Notebook: nanobody variants against UPF0235 protein GL267_00605

The target is UPF0235 protein GL267_00605 from Acidithiobacillus; the sequence used may be one domain of it.

Target sequence: MLPPYLRLQGDGLYLRVHVQPGAKADEITGCHGDALKIRLRARAMEGAANTALSAFLCATLHLRNSQITLVQGESARTKVLWIRAASTRTRSQLAEYATPSYPNPVHRKIR

Starting nanobody, numbered sequentially along the chain as the target is: EVQLVESGGGVVQPGGSLRLSCVASRILISDKIMAWYRQTPGNQRDWLATIADGGFIDYADSVKGRFTVSRDNAKNTVYLQMNSLRPEDTALYYCRDKTNDYWGQGTLVTVSS

Structure prediction before any mutation:
């Protein structure tokens, strides 16, 4: 069963993301509706955010630049990317972000 | 070898319509991410629209509601229907295969008042 942000097609997949620019770090922070939420240090300028998104995903998922292409959301925060030749490892890694992450209670202070 | 050939440009009055075509050879567009761009002299190419397999279609805000991208896989052709044309739409229009980073040579659209 695939998360709502993944759709397999042929040897690849479509990945729906929600991008939050201007963050302190580049990171995947879990689900945001039917999208994978990704924070990026890059500013909210369309070209910079899209370039940073591709670079971050390539580094995180161990993809070459030629494997990832923006298909929707060029100027929007909700985007869809095509990842061609997505390995079973890549698919499994992406699916794991749908697993709920709960805050660690040790880091929360009693108010 | 791989060729994207745009056609359908021309001179049109404001408010008019044109349909651009982009015929591909040596690749099949059916599994490619195809896009339209335009360029005015001295400026970088501006993205206008993207069409991909799986029903994905996207438009720049400047053309949304006026331009429609479509494709005919049997004819290996991508189209850009341009309605309600304005003088600021005057540009050289390019087709691009974003998957493989191939570009056409462009077709000129002039919207003269």
């Amino acid at each position: 069963m695939l998360p709502p942000y993944l759709r397999l097609q042929g040897d690849g997949l479509y990945l729906r993301v929600h991008v939050q620019p201007g963050a302190k770090a580049d990171e995947i922070t879990g689900c945001h509706g039917d999208a994978l939420k990704i924070r990026l240090r890059a500013r909210a300028m369309e070209g910079a955010a899209n370039t940073a998104l591709s670079a971050f995903l390539c580094a995180t998922l161990h993809l070459r630049n030629s494997q990832i292409t923006l298909v929707q959301g060029e100027s929007a925060r909700t985007k869809v990317l095509w990842i061609r030749a997505a390995s079973t490892r890549t698919r499994s890694q992406l699916a794991e972000y749908a697993t709920p992450s709960y805050p660690n209670p040790v880091h929360r202070k009693i108010r | 070898e791989v060729q994207l050939v745009e056609s359908g440009g021309g001179v049109v009055q404001p408010g008019g319509s044109l349909r651009l075509s982009c015929v591909a050879s040596r690749i099949l567009i059916s599994d490619k991410i195809m896009a339209w761009y335009r360029q005015t002299p001295g400026n970088q190419r501006d993205w206008l629209a993207t069409i991909a397999d799986g029903g994905f279609i996207d438009y720049a805000d400047s053309v949304k509601g006026r331009f429609t991208v479509s494709r005919d896989n049997a004819k290996n052709t991508v189209y850009l229907q341009m309605n309600s044309l304005r003088p600021e739409d005057t540009a050289l229009y390019y087709c691009r295969d974003k998957t493989n980073d191939y570009w056409g040579q462009g077709t000129l659209v002039t919207v003269s008042s």

All structures here, and every rise, fall or tie in binding, are computed estimates rather than measurements.

Once p.Gly54Arg is introduced, the predicted interaction between this binder and the target weakens. Gly54 sits in CDR2, where its backbone hydrogen-bonds to target Arg7. Arg54 keeps that bond, and its side chain adds a hydrogen bond and packing at target Gln9. Meanwhile the neighboring binder residue Phe56 loses its packing against target Val71 and Gln72. The likely reason is bulk: a long side chain where glycine has none seems to disturb Phe56. The parent remains the starting design.

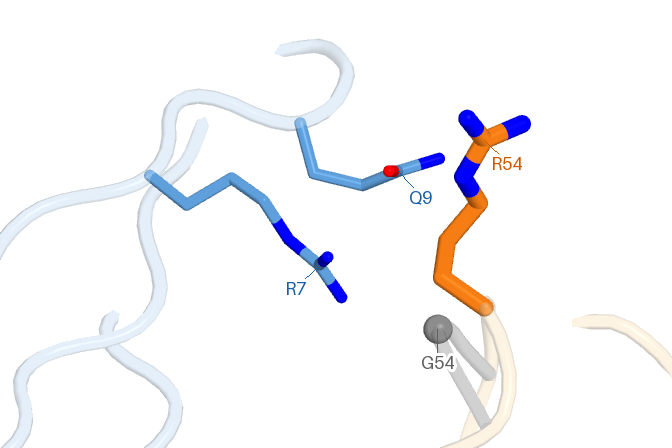
Close-up of p.Gly54Arg with target residues Arg7 and Gln9; the old side chain is gray, the new one orange and the target's residues blue. Throughout, dashed lines are the polar contacts of just the one model drawn; only those that persist from model to model count as bonds in the text.

Tried p.Ile57Gln; binding to the target holds about steady, per model. Ile57 is a CDR2 residue whose backbone hydrogen-bonds to target Gln72, while its side chain has no listed contact. With Gln57 that hydrogen bond is no longer seen, and only a slight touch on Gln72 remains. A side chain that does little at the interface can probably be exchanged at little cost, even for a polar one. The mutation is not carried forward.

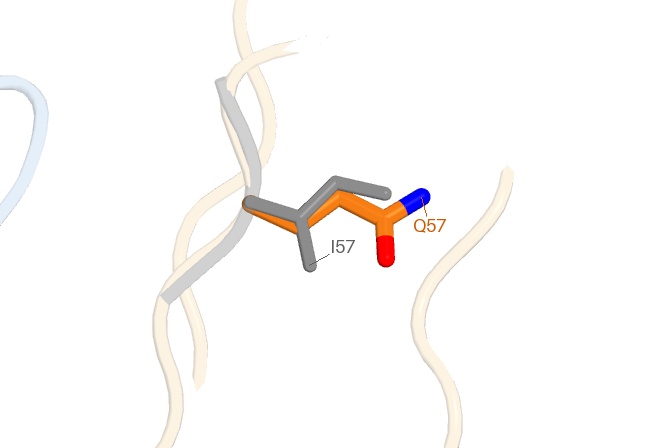
Close-up of p.Ile57Gln, with no target residue close enough to be drawn.

mutation: p.Lys98Gln | binding call: predicted far weaker than the running best. Lys98, in CDR3, does three things in the parent: it lies against target Thr69, its side chain hydrogen-bonds to the backbone of target Leu70, and it forms a salt bridge with target Glu74. The Gln98 variant gives no placement on the target that the model trusts, so there are no new contacts to compare. Glutamine is polar but uncharged, so it cannot replace the salt bridge, which may be why the loss is so large. Lys98 stays in the parent.

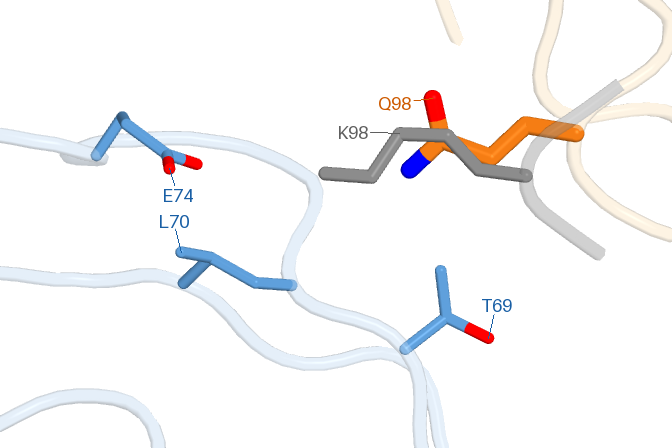
Close-up of p.Lys98Gln with target residues Thr69, Leu70 and Glu74.

Once p.Phe56Ser is introduced, the predicted interaction between this binder and the target weakens greatly. Phe56 is in CDR2 and touches more of the target than any other binder residue: Arg7, Tyr14, Val71, Gln72 and Val80. The model finds no reliable pose for the Ser56 variant. Serine is small and polar, so it probably cannot fill the space that the phenylalanine ring occupies. The parent keeps Phe56.

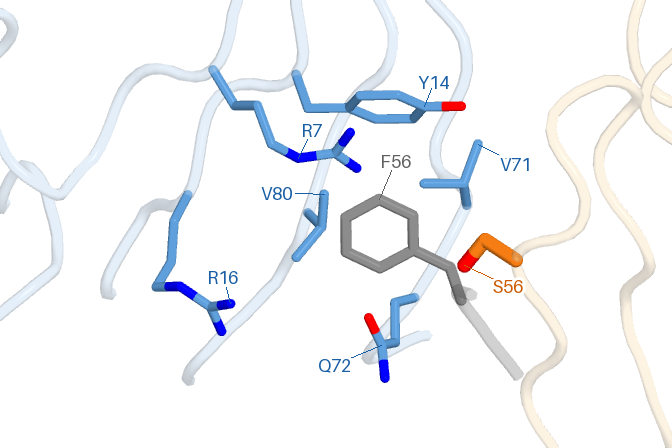
Close-up of p.Phe56Ser with target residues Arg7, Tyr14, Arg16, Val71, Gln72 and Val80.

Tried p.Phe56Trp; binding to the target drops, per model. This variant is still placed with confidence, and Trp56 still packs against target Val71, Gln72 and Val80. It loses the parent's contacts with target Arg7 and Tyr14. Tryptophan is aromatic like phenylalanine but larger, and the extra size may keep it from settling in the same way. The parent is unchanged.

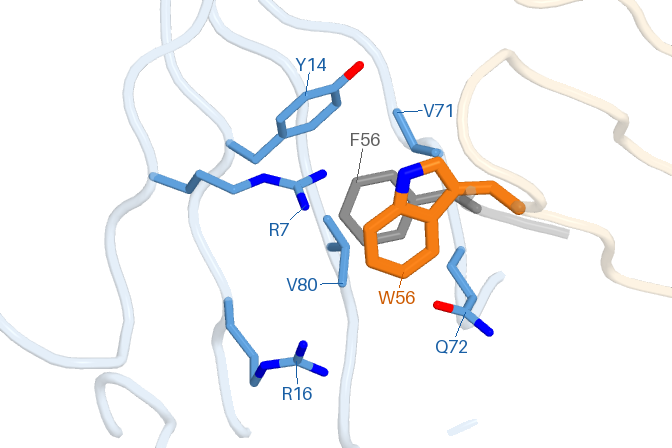
Close-up of p.Phe56Trp with target residues Arg7, Tyr14, Arg16, Val71, Gln72 and Val80.

mutation: p.Phe56His | binding call: predicted far weaker than the running best. Here the five-residue contact made by Phe56 is replaced by a variant with no dependable pose. Histidine also has a ring, but a smaller and more polar one, which probably suits the greasy side chains of target Val71 and Val80 less well. A ring alone does not appear to be enough at position 56. Phe56 stays.

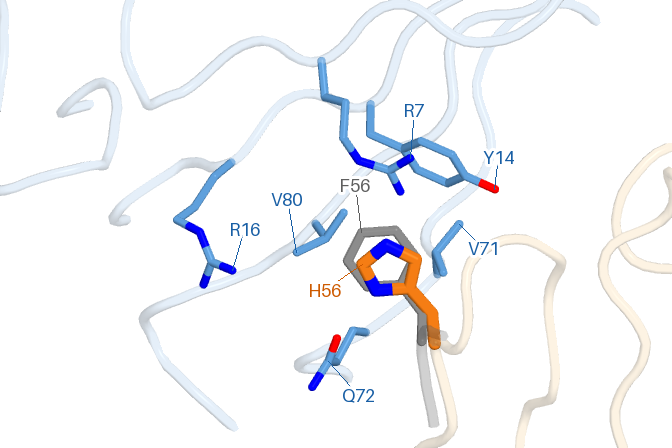
Close-up of p.Phe56His with target residues Arg7, Tyr14, Arg16, Val71, Gln72 and Val80.

Once p.Phe56Gly is introduced, the predicted interaction between this binder and the target weakens greatly. Glycine has no side chain, so nothing at position 56 can stand in for the phenylalanine ring against target Arg7, Tyr14, Val71, Gln72 and Val80. Once more, the model cannot place the variant with confidence. Losing the whole hydrophobic surface is the probable cause. The mutation is dropped.

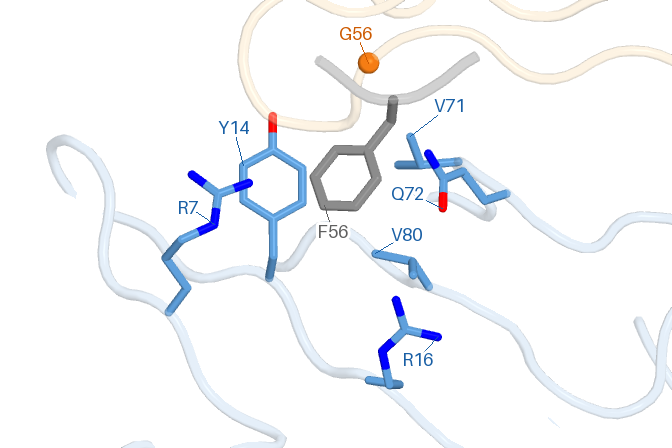
Close-up of p.Phe56Gly with target residues Arg7, Tyr14, Arg16, Val71, Gln72 and Val80.

Tried p.Asp53Pro; binding to the target drops, per model. Asp53 is in CDR2. In the parent its side chain hydrogen-bonds to target Gln9 and its backbone to target Tyr14. Pro53 keeps the backbone bond but loses the one to Gln9. Proline's side chain cannot hydrogen-bond, and it makes no other listed contact to compensate, which may account for the fall. Asp53 stays in the parent.

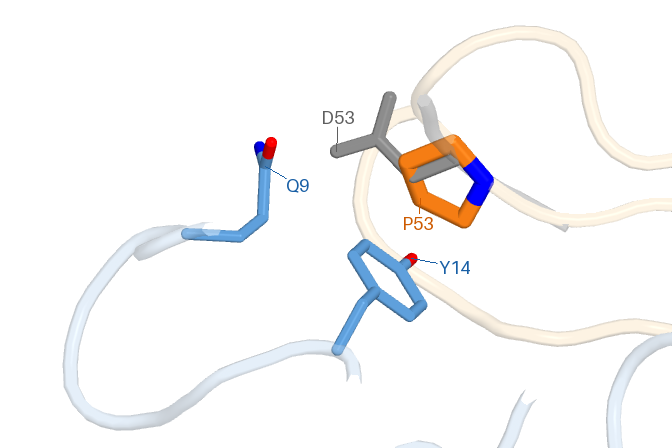
Close-up of p.Asp53Pro with target residues Gln9 and Tyr14.

mutation: p.Ile33Val | binding call: predicted improved relative to the running best. Ile33 sits in CDR1 and packs against target Thr69, Val71 and Trp82. Val33 touches the same three residues. Both side chains are hydrophobic, and valine is the smaller by one carbon, but the contacts do not show why that should help. The gain is left unexplained. Val33 is carried forward into the new parent.

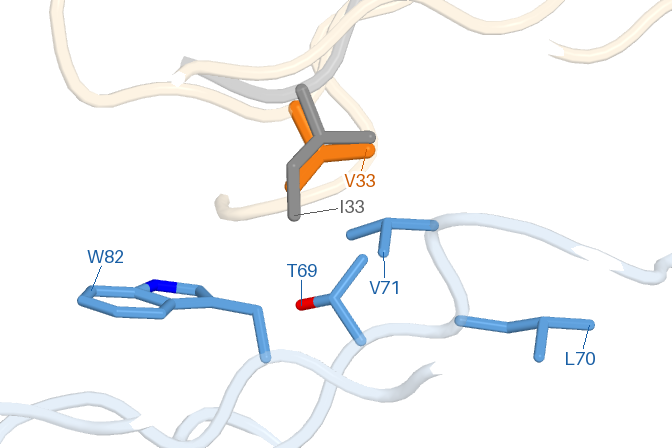
Close-up of p.Ile33Val with target residues Thr69, Leu70, Val71 and Trp82.

Once p.Asp53His is introduced, the predicted interaction between this binder and the target strengthens. The hydrogen bond from Asp53 to target Gln9 is gone, while the backbone bond to target Tyr14 remains. The His53 side chain adds its own hydrogen bond to Tyr14 and packs against both Tyr14 and target Trp82. The backbone of binder Gly54 also gains a hydrogen bond to Tyr14. A plausible reason is that histidine's flat ring suits these two aromatic neighbors better than aspartate's small charged group. The parent now carries Val33 and His53.

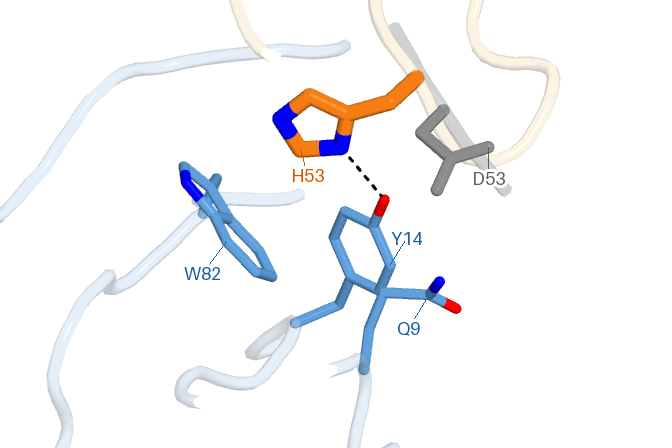
Close-up of p.Asp53His with target residues Gln9, Tyr14 and Trp82.

Tried p.Asp58Ile; binding to the target drops sharply, per model. Asp58, in CDR2, packs against target Gln72, and its side chain hydrogen-bonds to the backbone of target Gly73 and Glu74. The Ile58 variant has no pose the model stands behind. Isoleucine's side chain cannot form hydrogen bonds, so the loss of those two is the likely problem. Asp58 is kept.

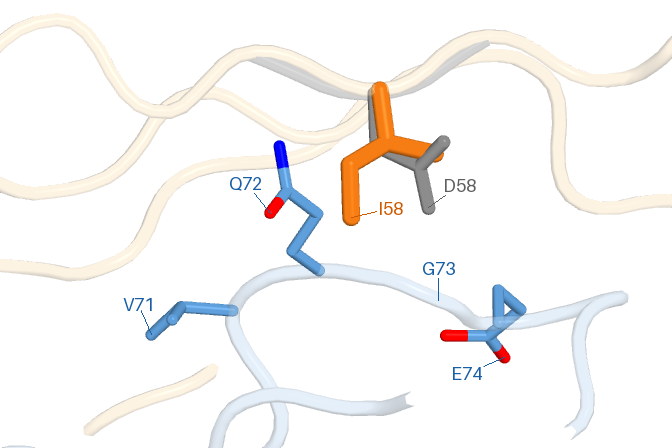
Close-up of p.Asp58Ile, laid onto the earlier design's pose, with target residues Val71, Gln72, Gly73 and Glu74.

mutation: p.Thr99Glu | binding call: predicted improved relative to the running best. Thr99, in CDR3, makes only faint contact with target Ser66, Thr69 and Arg84. Glu99 packs against Thr69 and forms a hydrogen bond with target Trp82. Glutamate is longer than threonine, and that extra reach probably turns a loose edge into a real contact. Glu99 joins Val33 and His53 in the parent.

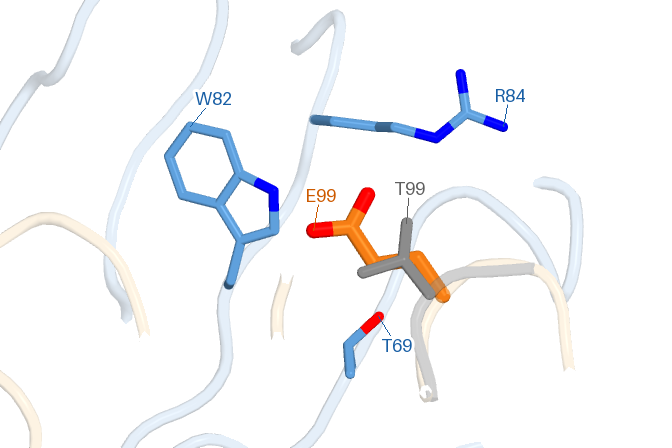
Close-up of p.Thr99Glu with target residues Thr69, Trp82 and Arg84.

Once p.Ile57Phe is introduced, the predicted interaction between this binder and the target persists nearly unaltered. The backbone hydrogen bond from position 57 to target Gln72 is present before and after, and the larger phenylalanine side chain adds no listed contact. This fits the idea that the side chain here has little to do with the target. Ile57 remains in the parent.

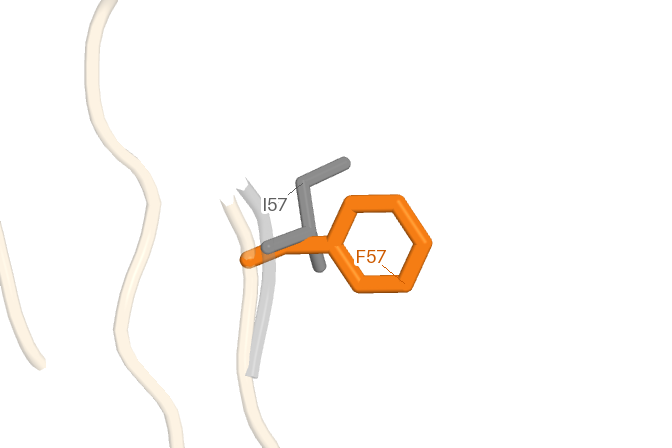
Close-up of p.Ile57Phe, with no target residue close enough to be drawn.

Tried p.Phe56Tyr; binding to the target holds about steady, per model. Tyr56 keeps the packing against target Tyr14, Val71, Gln72 and Val80 and loses only the contact with target Arg7. Tyrosine has the same ring as phenylalanine plus one hydroxyl group, so most of the hydrophobic contact probably survives. The mutation is not adopted, and Phe56 stays.

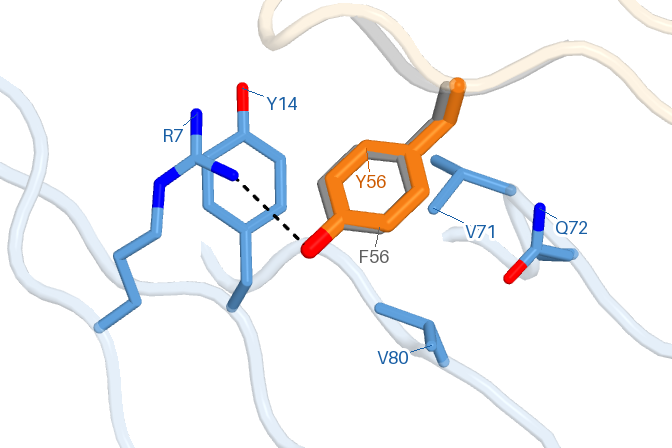
Close-up of p.Phe56Tyr with target residues Arg7, Tyr14, Val71, Gln72 and Val80.

mutation: p.His53Tyr | binding call: predicted weakened relative to the running best. Tyr53 keeps the backbone hydrogen bond to target Tyr14, but the side chain's bond to Tyr14 and its packing against Tyr14 and Trp82 disappear. It rests against target Gln9 instead. Binder Gly54 loses its backbone bond to Tyr14. Binder Asp31 gains a backbone bond to target Arg84, though binder Lys32 now sits near that same positive charge. The larger tyrosine ring probably does not fit where histidine's does. His53 stays.

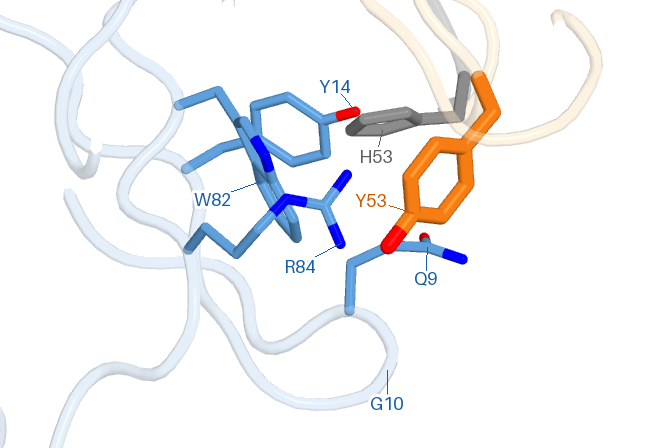
Close-up of p.His53Tyr with target residues Gln9, Gly10, Tyr14, Trp82 and Arg84.

Once p.Gly54Glu is introduced, the predicted interaction between this binder and the target weakens. In the parent, the Gly54 backbone hydrogen-bonds to target Arg7 and Tyr14. Glu54 loses both bonds, though it gains a salt bridge with Arg7 and packs against target Gln9 and Tyr14. Binder Val33 also picks up packing against Trp82. The new charge pair seems not to repay the cost of putting a side chain where glycine has none. Gly54 is retained.

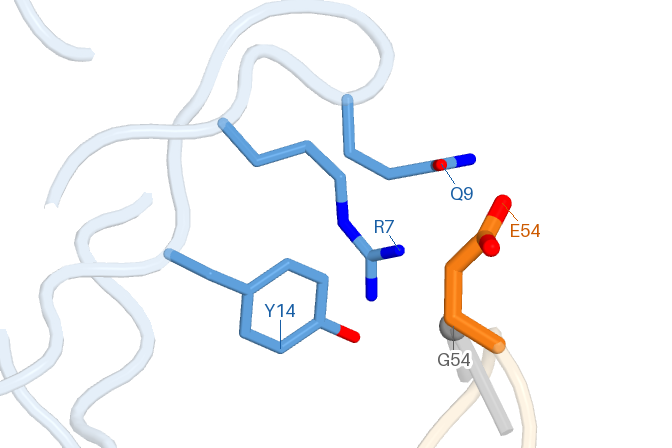
Close-up of p.Gly54Glu with target residues Arg7, Gln9 and Tyr14.

The best design overall is therefore the parent carrying p.Ile33Val, p.Asp53His and p.Thr99Glu, predicted to bind far better than the starting nanobody.

Final nanobody: EVQLVESGGGVVQPGGSLRLSCVASRILISDKVMAWYRQTPGNQRDWLATIAHGGFIDYADSVKGRFTVSRDNAKNTVYLQMNSLRPEDTALYYCRDKENDYWGQGTLVTVSS

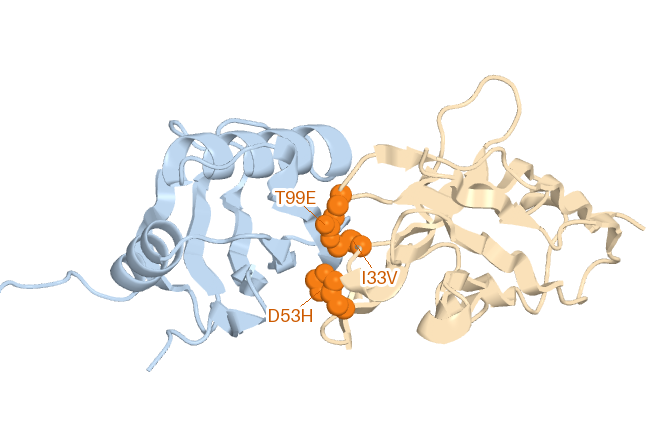
The whole final complex, with the target in pale blue, the binder in pale orange and the side chains that differ from the start shown as orange spheres.

For this target, the predictions favor a binder built around three CDR2 and CDR3 anchors. Position 56 needs a phenylalanine-sized aromatic ring against target Arg7, Tyr14, Val71, Gln72 and Val80. Tyrosine does about as well, tryptophan is worse, and serine, histidine and glycine are far worse. Position 98 favors a positively charged lysine that can pair with target Glu74, and position 58 favors an aspartate that can hydrogen-bond to the backbone of target Gly73 and Glu74. Each of those two rests on a single replacement, so other side chains remain open.

Around the anchors, position 53 favors histidine beside target Tyr14 and Trp82, over aspartate, proline or tyrosine. Position 99 gains from glutamate, which reaches Trp82. Position 33 favors valine over isoleucine, for reasons the contacts do not reveal. Position 54 is best left as glycine, since long side chains of either charge do worse there. Position 57 tolerates glutamine or phenylalanine, so it offers little to gain so far. The things to avoid are shrinking the ring at 56, removing the charge at 98, putting a greasy side chain at 58 and adding bulk at 54.